# Fitting a helical minibinder to a YbjN domain

An exposed β-sheet poses an awkward chemical problem. Aromatic and aliphatic side chains lie among hydroxyls and charges, so a binder has to cover the greasy patches without leaving polar groups buried and unpaired. The target here, a YbjN domain-containing protein from the Bacteroidota/Chlorobiota group, offers just such a surface.

Target sequence: MDIIKSLQKIADELGGSFTEYSNNNLIVTVPTSDGRFQGITTYILEHEGKKVLEIASRVCDADLPDINYKSLLEMNQDLTYSKIVIFDGYIQLASEVIVEHINEVILKDIVEEIGHTADTIEFKLTGKDVH

Starting binder, 86 residues: NLIEEFFERLREGGNDPQAIIRALFDAIQRAREEGDEEDLDEFFDELSDRLDERVDEDDEAIQQAKQLLDVFEQAWRREKRRKERQ

A model of the two together, with the target as the first chain:
């Protein structure tokens, strides 16, 4: 699978954008329900001789008051490809995949799941009913 | 300069998310080409400060530009951290 071509195609199909920040460092945006968009960073690296794709989207500062961490953990049960974690002081969605074990259909599903889930978390944290 | 040109494009593009992304990417790419990629901290800090100066209004384009700048900065810092660990 050509990751750059696949992410470009996925961004186009989802109505977002694709930006190659550098050769292994790619950014996808996907539209959200409020007419804005969610940024998703991807990074290509090698681990034990295999190409790995790290996919992440930062949601909010992990130290914001009144974050219901239990609810976030419960949301993880509904996720297929990604996980809600605390990383580098932020609540973020993350997925790590071995590139040769997936295809473009699965990659699109991961991107969609992260974009949708990030939107859902932001709604819960702000208390806004944007639907 | 790069930052002044970015704000001109932001004003011309309005609240169009694709225009904001293009303006940010072009500014960052020119900063990378004209400066030392490892020293982009100063560019990100200055652009962030300039966006903060304009946040007094409920301007969605400014708010989205701040959010997107954070995404680009994350991408840059991830690459920088991985190079330092190698």
């Amino acid at each position: 699978m050509d990751i750059i071509k696949s992410l470009q195609k996925i961004a186009d199909e989802l109505g977002g954008s694709f930006t190659e920040y550098s050769n292994n460092n790619l950014i996808v945006t996907v539209p959200t329900s409020d007419g804005r968009f969610q940024g998703i960073t991807t990074y290509i690296l090698e681990h034990e001789g295999k190409k790995v794709l790290e996919i992440a989207s930062r949601v909010c500062d992990a130290d914001l008051p009144d974050i219901n961490y239990k609810s976030l953990l419960e949301m993880n049960q509904d996720l297929t490809y990604s996980k809600i974690v605390i990383f580098d002081g932020y609540i973020q969605l993350a997925s790590e995949v071995i590139v040769e074990h997936i295809n473009e259909v699965i990659l699109k599903d991961i991107v969609e799941e992260i974009g949708h889930t990030a939107d859902t978390i932001e709604f819960k944290l702000t208390g806004k009913d944007v639907h | 300069n790069l930052i002044e040109e970015f704000f001109e494009r932001l004003r011309e593009g309005g609240n169009d998310p694709q225009a904001i992304i293009r303006a940010l990417f072009d500014a960052i790419q020119r900063a990378r080409e004209e400066g030392d990629e490892e020293d982009l901290d100063e560019f990100f800090d200055e652009l962030s400060d300039r966006l903060d100066e304009r946040v007094d209004e409920d301007d969605e384009a400014i708010q989205q530009a701040k959010q997107l700048l954070d995404v680009f900065e994350q991408a840059w810092r991830r690459e920088k951290r991985r190079k330092e660990r190698q």

All structures here are predicted, and every outcome reflects a computed assessment of the interface rather than a measurement.

The binder meets the sheet with helices 2 and 4. Each trial makes a few replacements in the incumbent, the best design so far, and they carry forward only if they improve on it. Target residues are always labelled as such; the others belong to the binder.

## Helix 4 and its neighbours

Trial 1 makes Q64→I/R82→H. Q64 grazes target R36 and F37, while R82, far along the same helix, lies against target Y43 and L45 and forms a salt bridge with target E54. The modelled interface improves, and both replacements are kept. H82 retains target Y43 and hydrogen-bonds to target E54, while I64 only brushes target F37. A nonpolar neighbour may suit that ring, but the contacts do not clearly explain the gain.

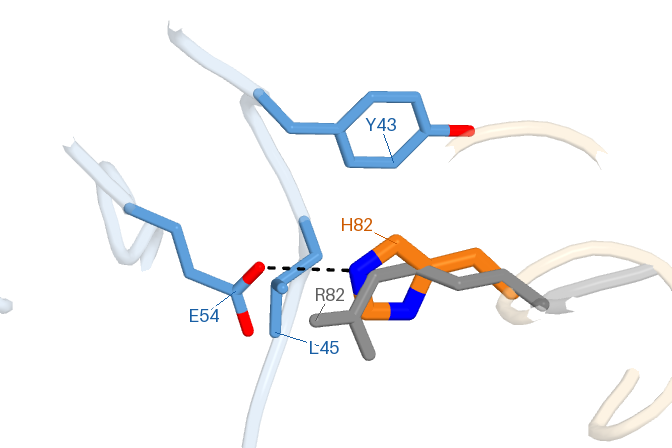
R82→H beside target Y43, L45 and E54, with the old side chain gray, the new one orange and target residues blue. Dashes in these pictures mark polar contacts in a single prediction; the discussion ignores those that don't recur across predictions.

Trial 2 tests R32→S/D70→N/A75→M. R32, on helix 2, touches target Y21 and bonds to its backbone, and D70 pairs with target R58. A75 nestles against target Y21 and I27, its backbone bonded to target N25. By the model, this design is far less likely to bind. No reliable placement emerges, so there are no new contacts to read. Crowding by methionine and the loss of charged groups are both plausible causes.

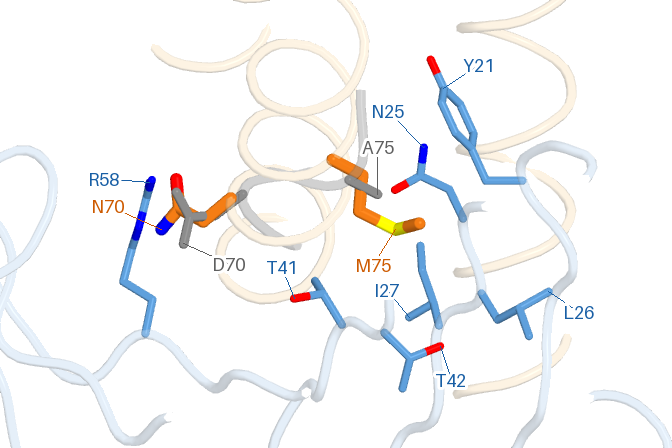
A75→M and D70→N, with target residues including Y21, N25, I27 and R58.

In trial 3, Q67→K/W76→F changes a glutamine that skims target R36 and F37 and a tryptophan resting on target Y21. The result is more likely to bind, by the model, and becomes the incumbent. K67 lies along target F37, bonds to its backbone and forms a salt bridge with target E122, while F76 preserves the aromatic contact. Lysine's greasy stem and charged tip seem well matched to this spot, though its effect is not isolated.

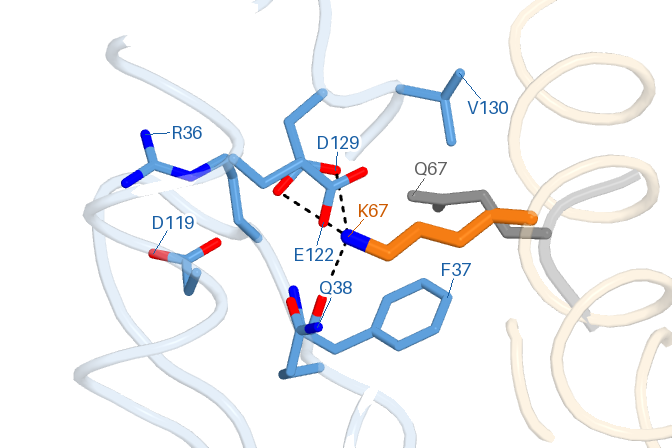
Q67→K among target residues including R36, F37, D119 and E122.

Trial 4 brings R32→M/H82→L. R32 now hydrogen-bonds to both backbone and side chain of target Y21, and H82 engages target Y43 and E54. The modelled interface deteriorates. M32 hardly reaches target Y21, and L82 keeps only target Y43. Neither side chain can replace the lost hydrogen bonds, which may account for the decline.

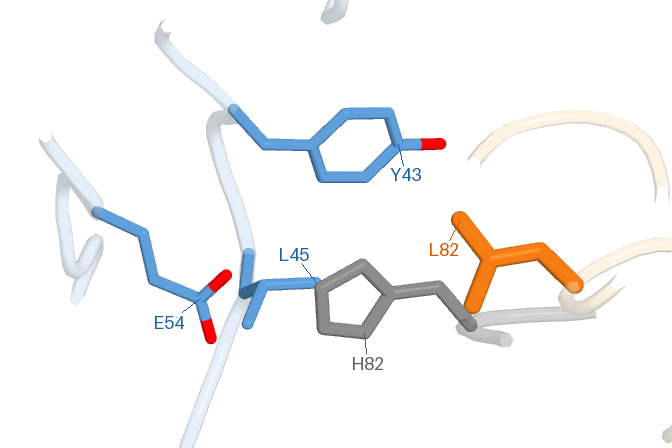
H82→L next to target Y43, L45 and E54.

## Helix 3 and the residues facing target Y43

Trial 5 is F44→L/Q63→L. F44, on helix 3, has marginal contact with target Y21, and Q63 has no regular partner on the target. The modelled interface is about the same, so the incumbent stays. Neither leucine settles against the target, suggesting that these positions contribute little directly.

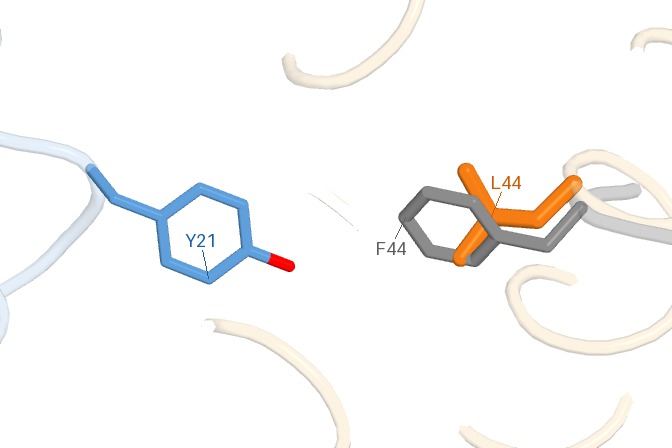
F44→L shown with target Y21.

Trial 6 combines F44→G/R78→Q. Unlike the peripheral F44, R78 is closely engaged: it hydrogen-bonds to target T41, lies across that residue and target Y43, and pairs with target E54. Binding becomes less likely, by the model. Q78 keeps a bond to target T41 and contact with target Y43, but loses the salt bridge. That loss need not be the cause, since glycine could also destabilize helix 3.

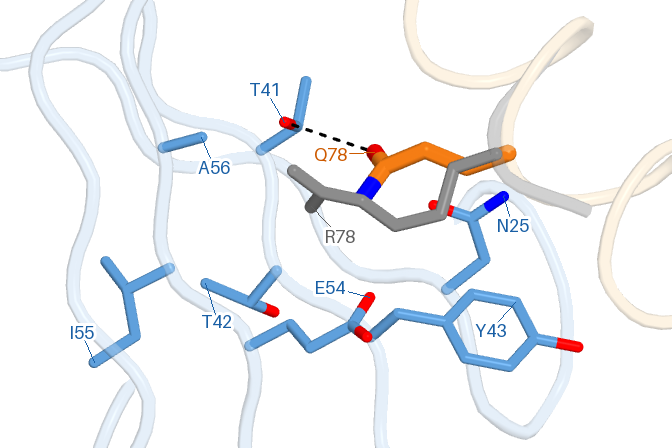
R78→Q with nearby target residues, including T41, Y43 and E54.

With L68→R/H82→Y, trial 7 alters a leucine set against target F37 and the histidine beside target Y43 and E54. The modelled interface deteriorates. Y82 maintains the histidine's contacts and adds target L45, but R68 leaves target F37, and I64 and K67 lose their packing there too. Uncovering that ring seems the likelier explanation.

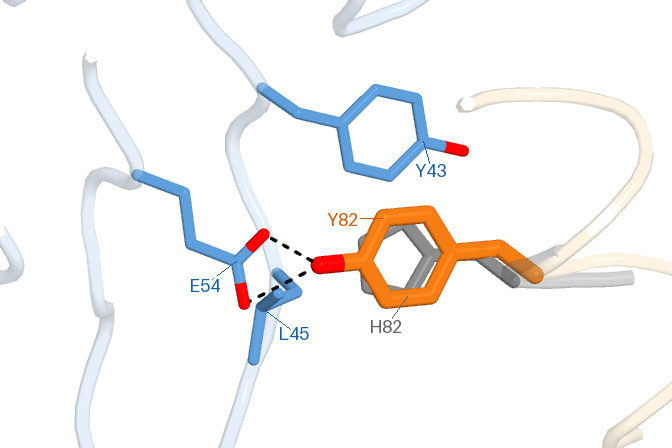
H82→Y alongside target Y43, L45 and E54.

## Around target Y21, and along helix 4

Trial 8 introduces R32→Q/L40→M/E79→Q. R32 bonds to target Y21, L40 on helix 3 grazes it, and E79 hydrogen-bonds to target S22. By the model, binding is about as likely as before, and nothing is adopted. Q32 still bonds to target Y21, Q79 holds target S22 while touching target Y43, and M40 has no lasting contact. Hydrogen bonding may matter more than charge at positions 32 and 79.

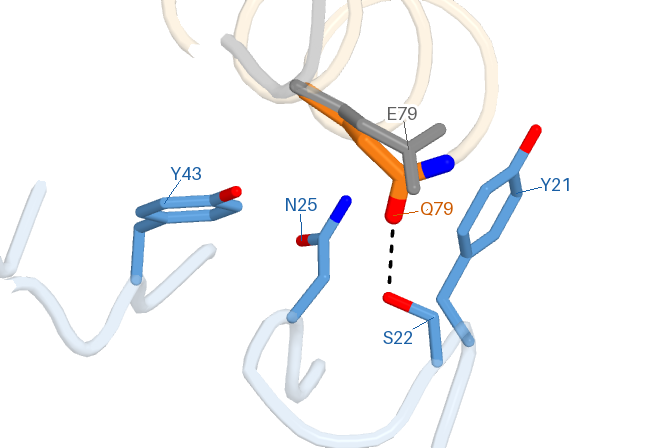
E79→Q near target Y21, S22, N25 and Y43.

Trial 9, E60→K/Q63→R, concerns residues early in helix 4 that have no steady hold on the target. The modelled interface is essentially unchanged. Neither new side chain finds a partner, so the added positive charge probably stays in solvent.

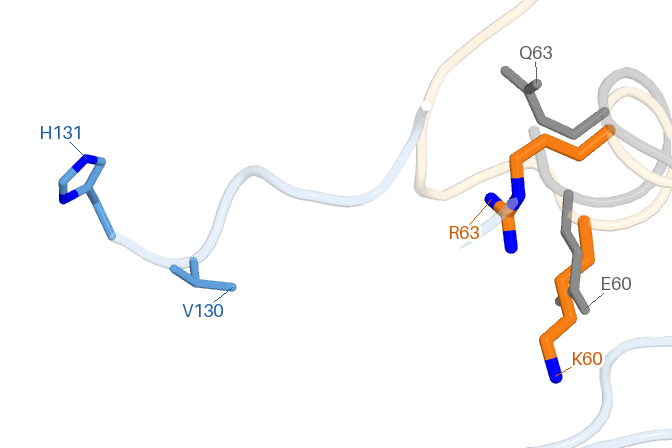
Q63→R and E60→K, with target V130 and H131.

In trial 10, R32→F/A75→S replaces the arginine bonded to target Y21 and the alanine tucked against target Y21 and I27. The modelled interface deteriorates sharply. F32 makes no sustained contact, whereas S75 keeps the alanine's partners. Lost hydrogen bonds at position 32 could be responsible, as could the cost of burying a hydroxyl at position 75.

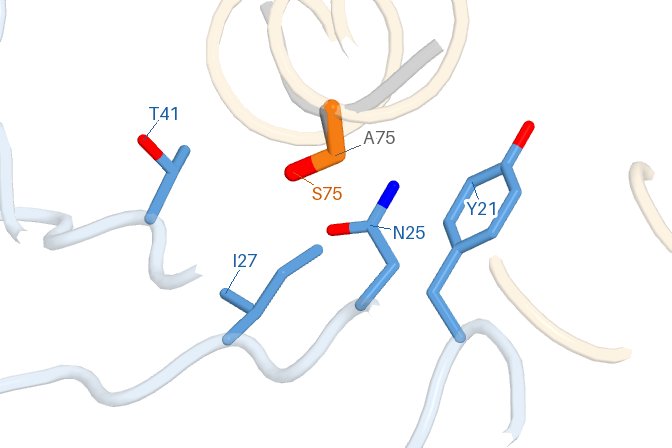
A75→S amid target Y21, N25, I27 and T41.

Trial 11 makes I64→E/D70→Q. In the incumbent, I64 rests on target F37 and D70 forms a salt bridge with target R58. This variant is less likely to bind, by the model. Both new residues only skim those partners, and K67 also loses its packing against target F37. A carboxylate is probably a poor neighbour for the ring, and a neutral amide cannot reproduce the ion pair.

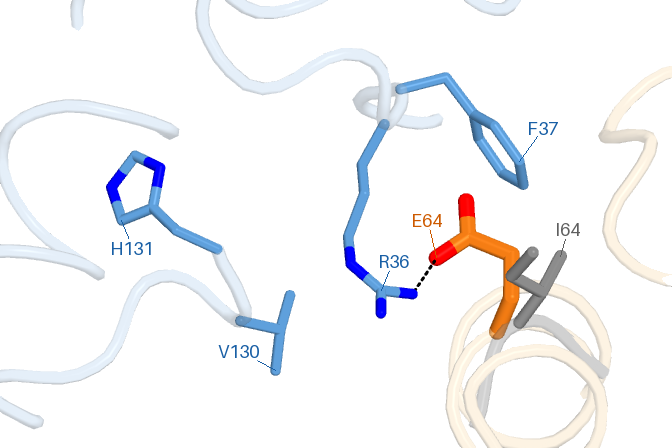
I64→E with target R36, F37, V130 and H131.

Trial 12 tries N15→D/R32→E/F76→L. N15 sits in a loop without steady target contact, while R32 and F76 both meet target Y21. The modelled interface deteriorates. D15 remains unengaged, and E32 and L76 still touch the tyrosine, but the bond to its backbone is gone. A75 also slips off target Y21 and V71 off target I27, hinting at a poorer seat for helix 4.

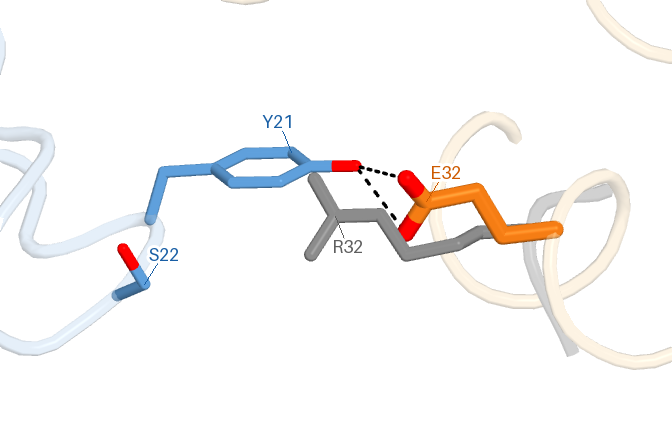
R32→E beside target Y21 and S22.

## The end of helix 4 and the middle of the sheet

Trial 13 applies R81→H/R85→F near the binder's C-terminus, where R81 leans on target F87 and R85 just reaches target E54. The likelihood of binding holds level, by the model. H81 keeps target F87, and F85 finds no stable partner. An added aromatic ring apparently offers little without a surface to cover.

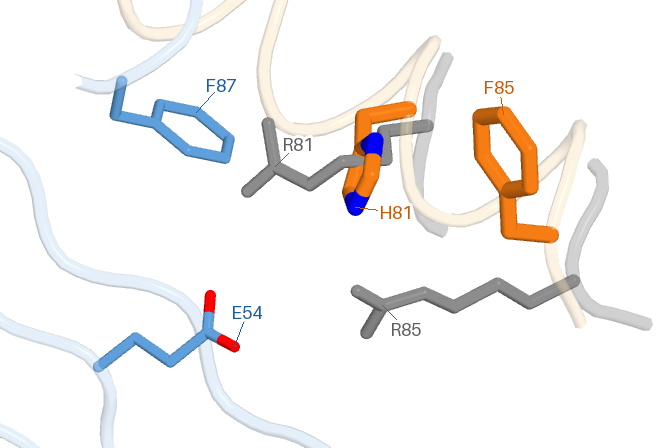
R81→H and R85→F, with target E54 and F87.

Trial 14 is F72→I/A75→N. F72 spans target T19, Y21 and I27, and A75 shares the latter two. By the model, the design is less likely to bind. I72 reaches only target I27. N75 hydrogen-bonds to target N25 and the backbones of target L26 and T42, while R32 and R78 lose their bonds to the target backbone. The new polar contacts seemingly fail to repay these losses and the reduced aromatic coverage.

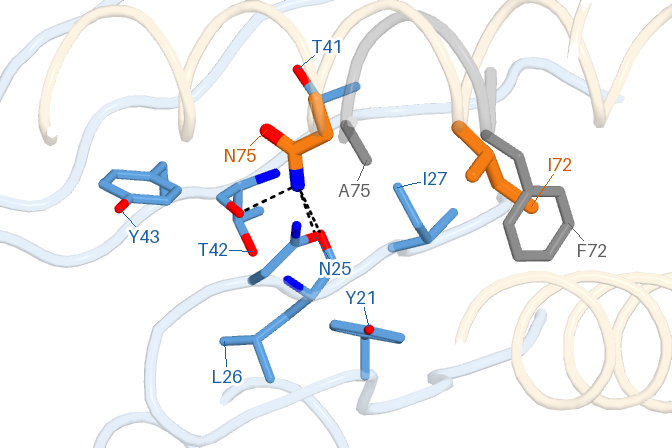
A75→N and F72→I, with target residues including Y21, N25, L26, I27 and T42.

Trial 15 combines I28→V/V71→T/R78→T. I28 touches target Y21, V71 sits over target I27 and G39, and R78 engages target T41, Y43 and E54. The modelled interface neither improves nor deteriorates appreciably. V28 and T71 preserve their packing, while T78 retains only target Y43. The arginine's network thus looks dispensable here, although new contacts, such as K67 with target Q38, may compensate.

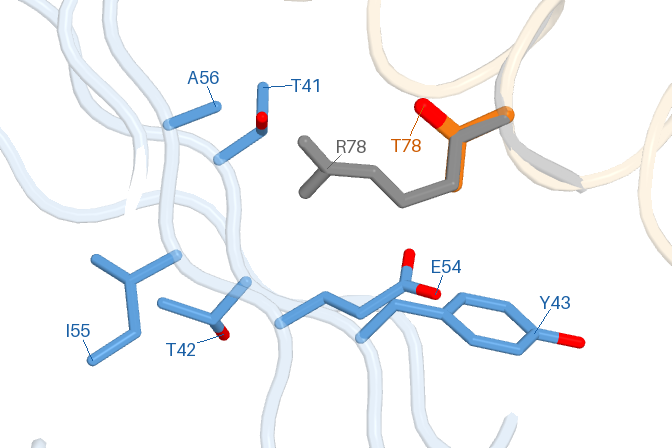
R78→T and surrounding target residues, including T41, Y43 and E54.

## Helix 2 and the margins of the site

Trial 16 changes helix 2 with P17→V/I21→L/Q29→V. P17 has no steady contact in the incumbent, I21 skims target S17 and T19, and Q29 grazes target Y21. The modelled interface improves, and all three replacements carry forward. V17 settles against target F37, L21 stays in light contact, and V29 has no regular partner. Q18 gains a bond to the backbone of target G16, although I28 and R32 lose some contact with target Y21. Better coverage of target F37, or a helix freed from proline's constraints, could explain the gain.

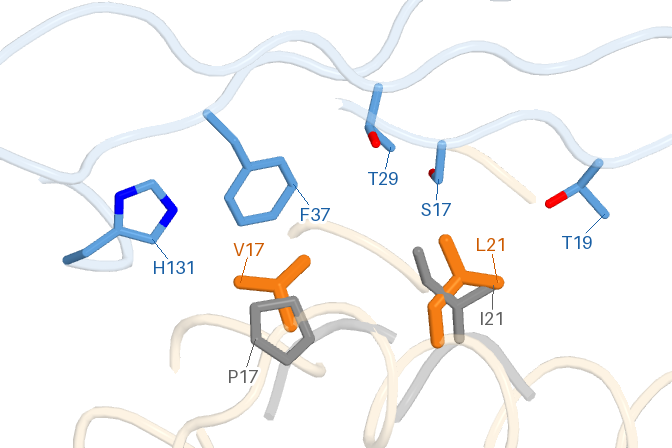
I21→L and P17→V, with target S17, T19, T29, F37 and H131.

Trial 17 makes E4→D/E53→A in helices 1 and 3, where neither glutamate regularly meets the target. Binding is about equally likely, by the model. The new residues are just as unengaged, which presumably explains the flat result.

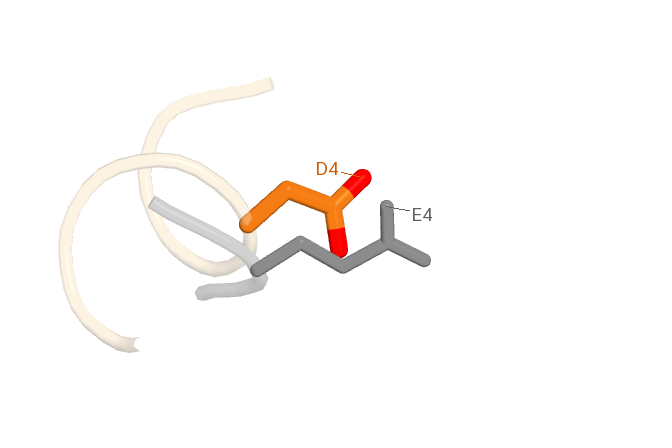
E4→D, with no target residue close enough to draw.

Trial 18 tests E60→S/E79→S. E60 lacks a steady target partner, while E79 hydrogen-bonds to target S22. The design is far less likely to bind, by the model. S79 loses that bond and only brushes target N25 and Y43, S60 stays unengaged, and both A75 and F76 come away from target Y21. Since glutamine is tolerated at position 79, serine may simply be too short, though an effect of S60 on the helix cannot be excluded.

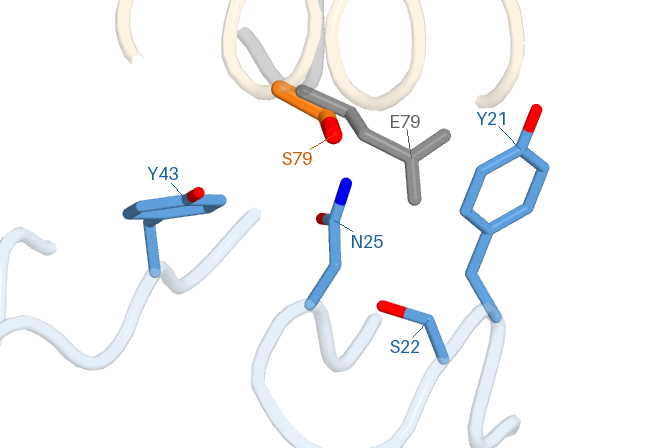
E79→S in the neighbourhood of target Y21, S22, N25 and Y43.

In trial 19, I28→L/R77→E replaces residues that now make only glancing contact with target Y21 and D88, respectively. The modelled interface deteriorates. L28 rests against target Y21 and E77 pairs with target R58, but K67 loses its salt bridge to target E122, Q18 its bond to target G16 and F25 its contact with target T19. The local gains may pull the binder out of a better overall position.

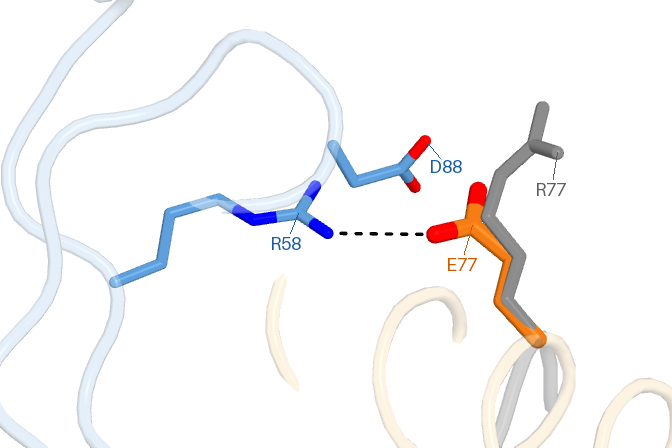
R77→E with target R58 and D88.

## What this surface asks of a binder

The best design is the incumbent from trial 16, carrying P17→V/I21→L/Q29→V/Q64→I/Q67→K/W76→F/R82→H. Its interface is confidently predicted, and by the model it is far more likely to bind than the starting design.

Final sequence: NLIEEFFERLREGGNDVQAILRALFDAIVRAREEGDEEDLDEFFDELSDRLDERVDEDDEAIQIAKKLLDVFEQAFRREKRHKERQ

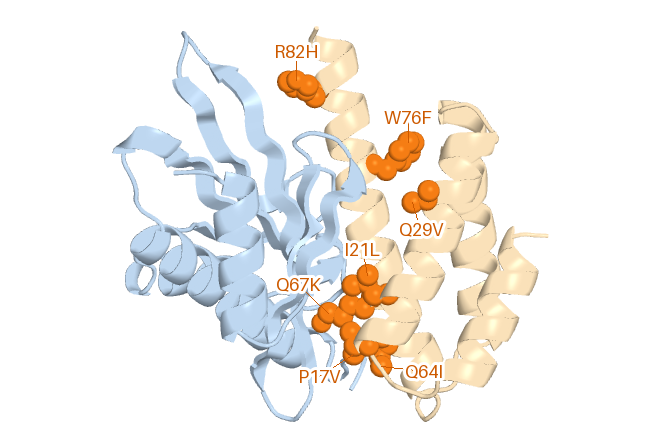
The whole final complex, with the target pale blue, the binder pale orange and side chains that differ from the start as orange spheres.

The predictions favor nonpolar cover for two patches. Around target Y21 and I27, that means aromatic F25, F72 and F76, a compact residue at 71 and alanine at 75. Every trial replacing that alanine fares worse, though always with other replacements alongside. Around target F37, the preference is for aliphatic V17, I64 and L68, with K67 reaching on to target E122.

At the edges, the predictions favor polar groups with enough reach: arginine or glutamine at 32 for target Y21, and glutamate or glutamine at 79 for target S22. They also favor keeping aspartate at 70 opposite target R58 and histidine at 82 beside target Y43. Positions 78 and 81 appear more forgiving.

Because no replacement is tested alone, these preferences remain inferences. They argue against charges at 64 or 68, hydrophobic residues at 32, added bulk at 75 and a short side chain at 79, and against any new contact that comes at the price of uncovering target Y21 or F37.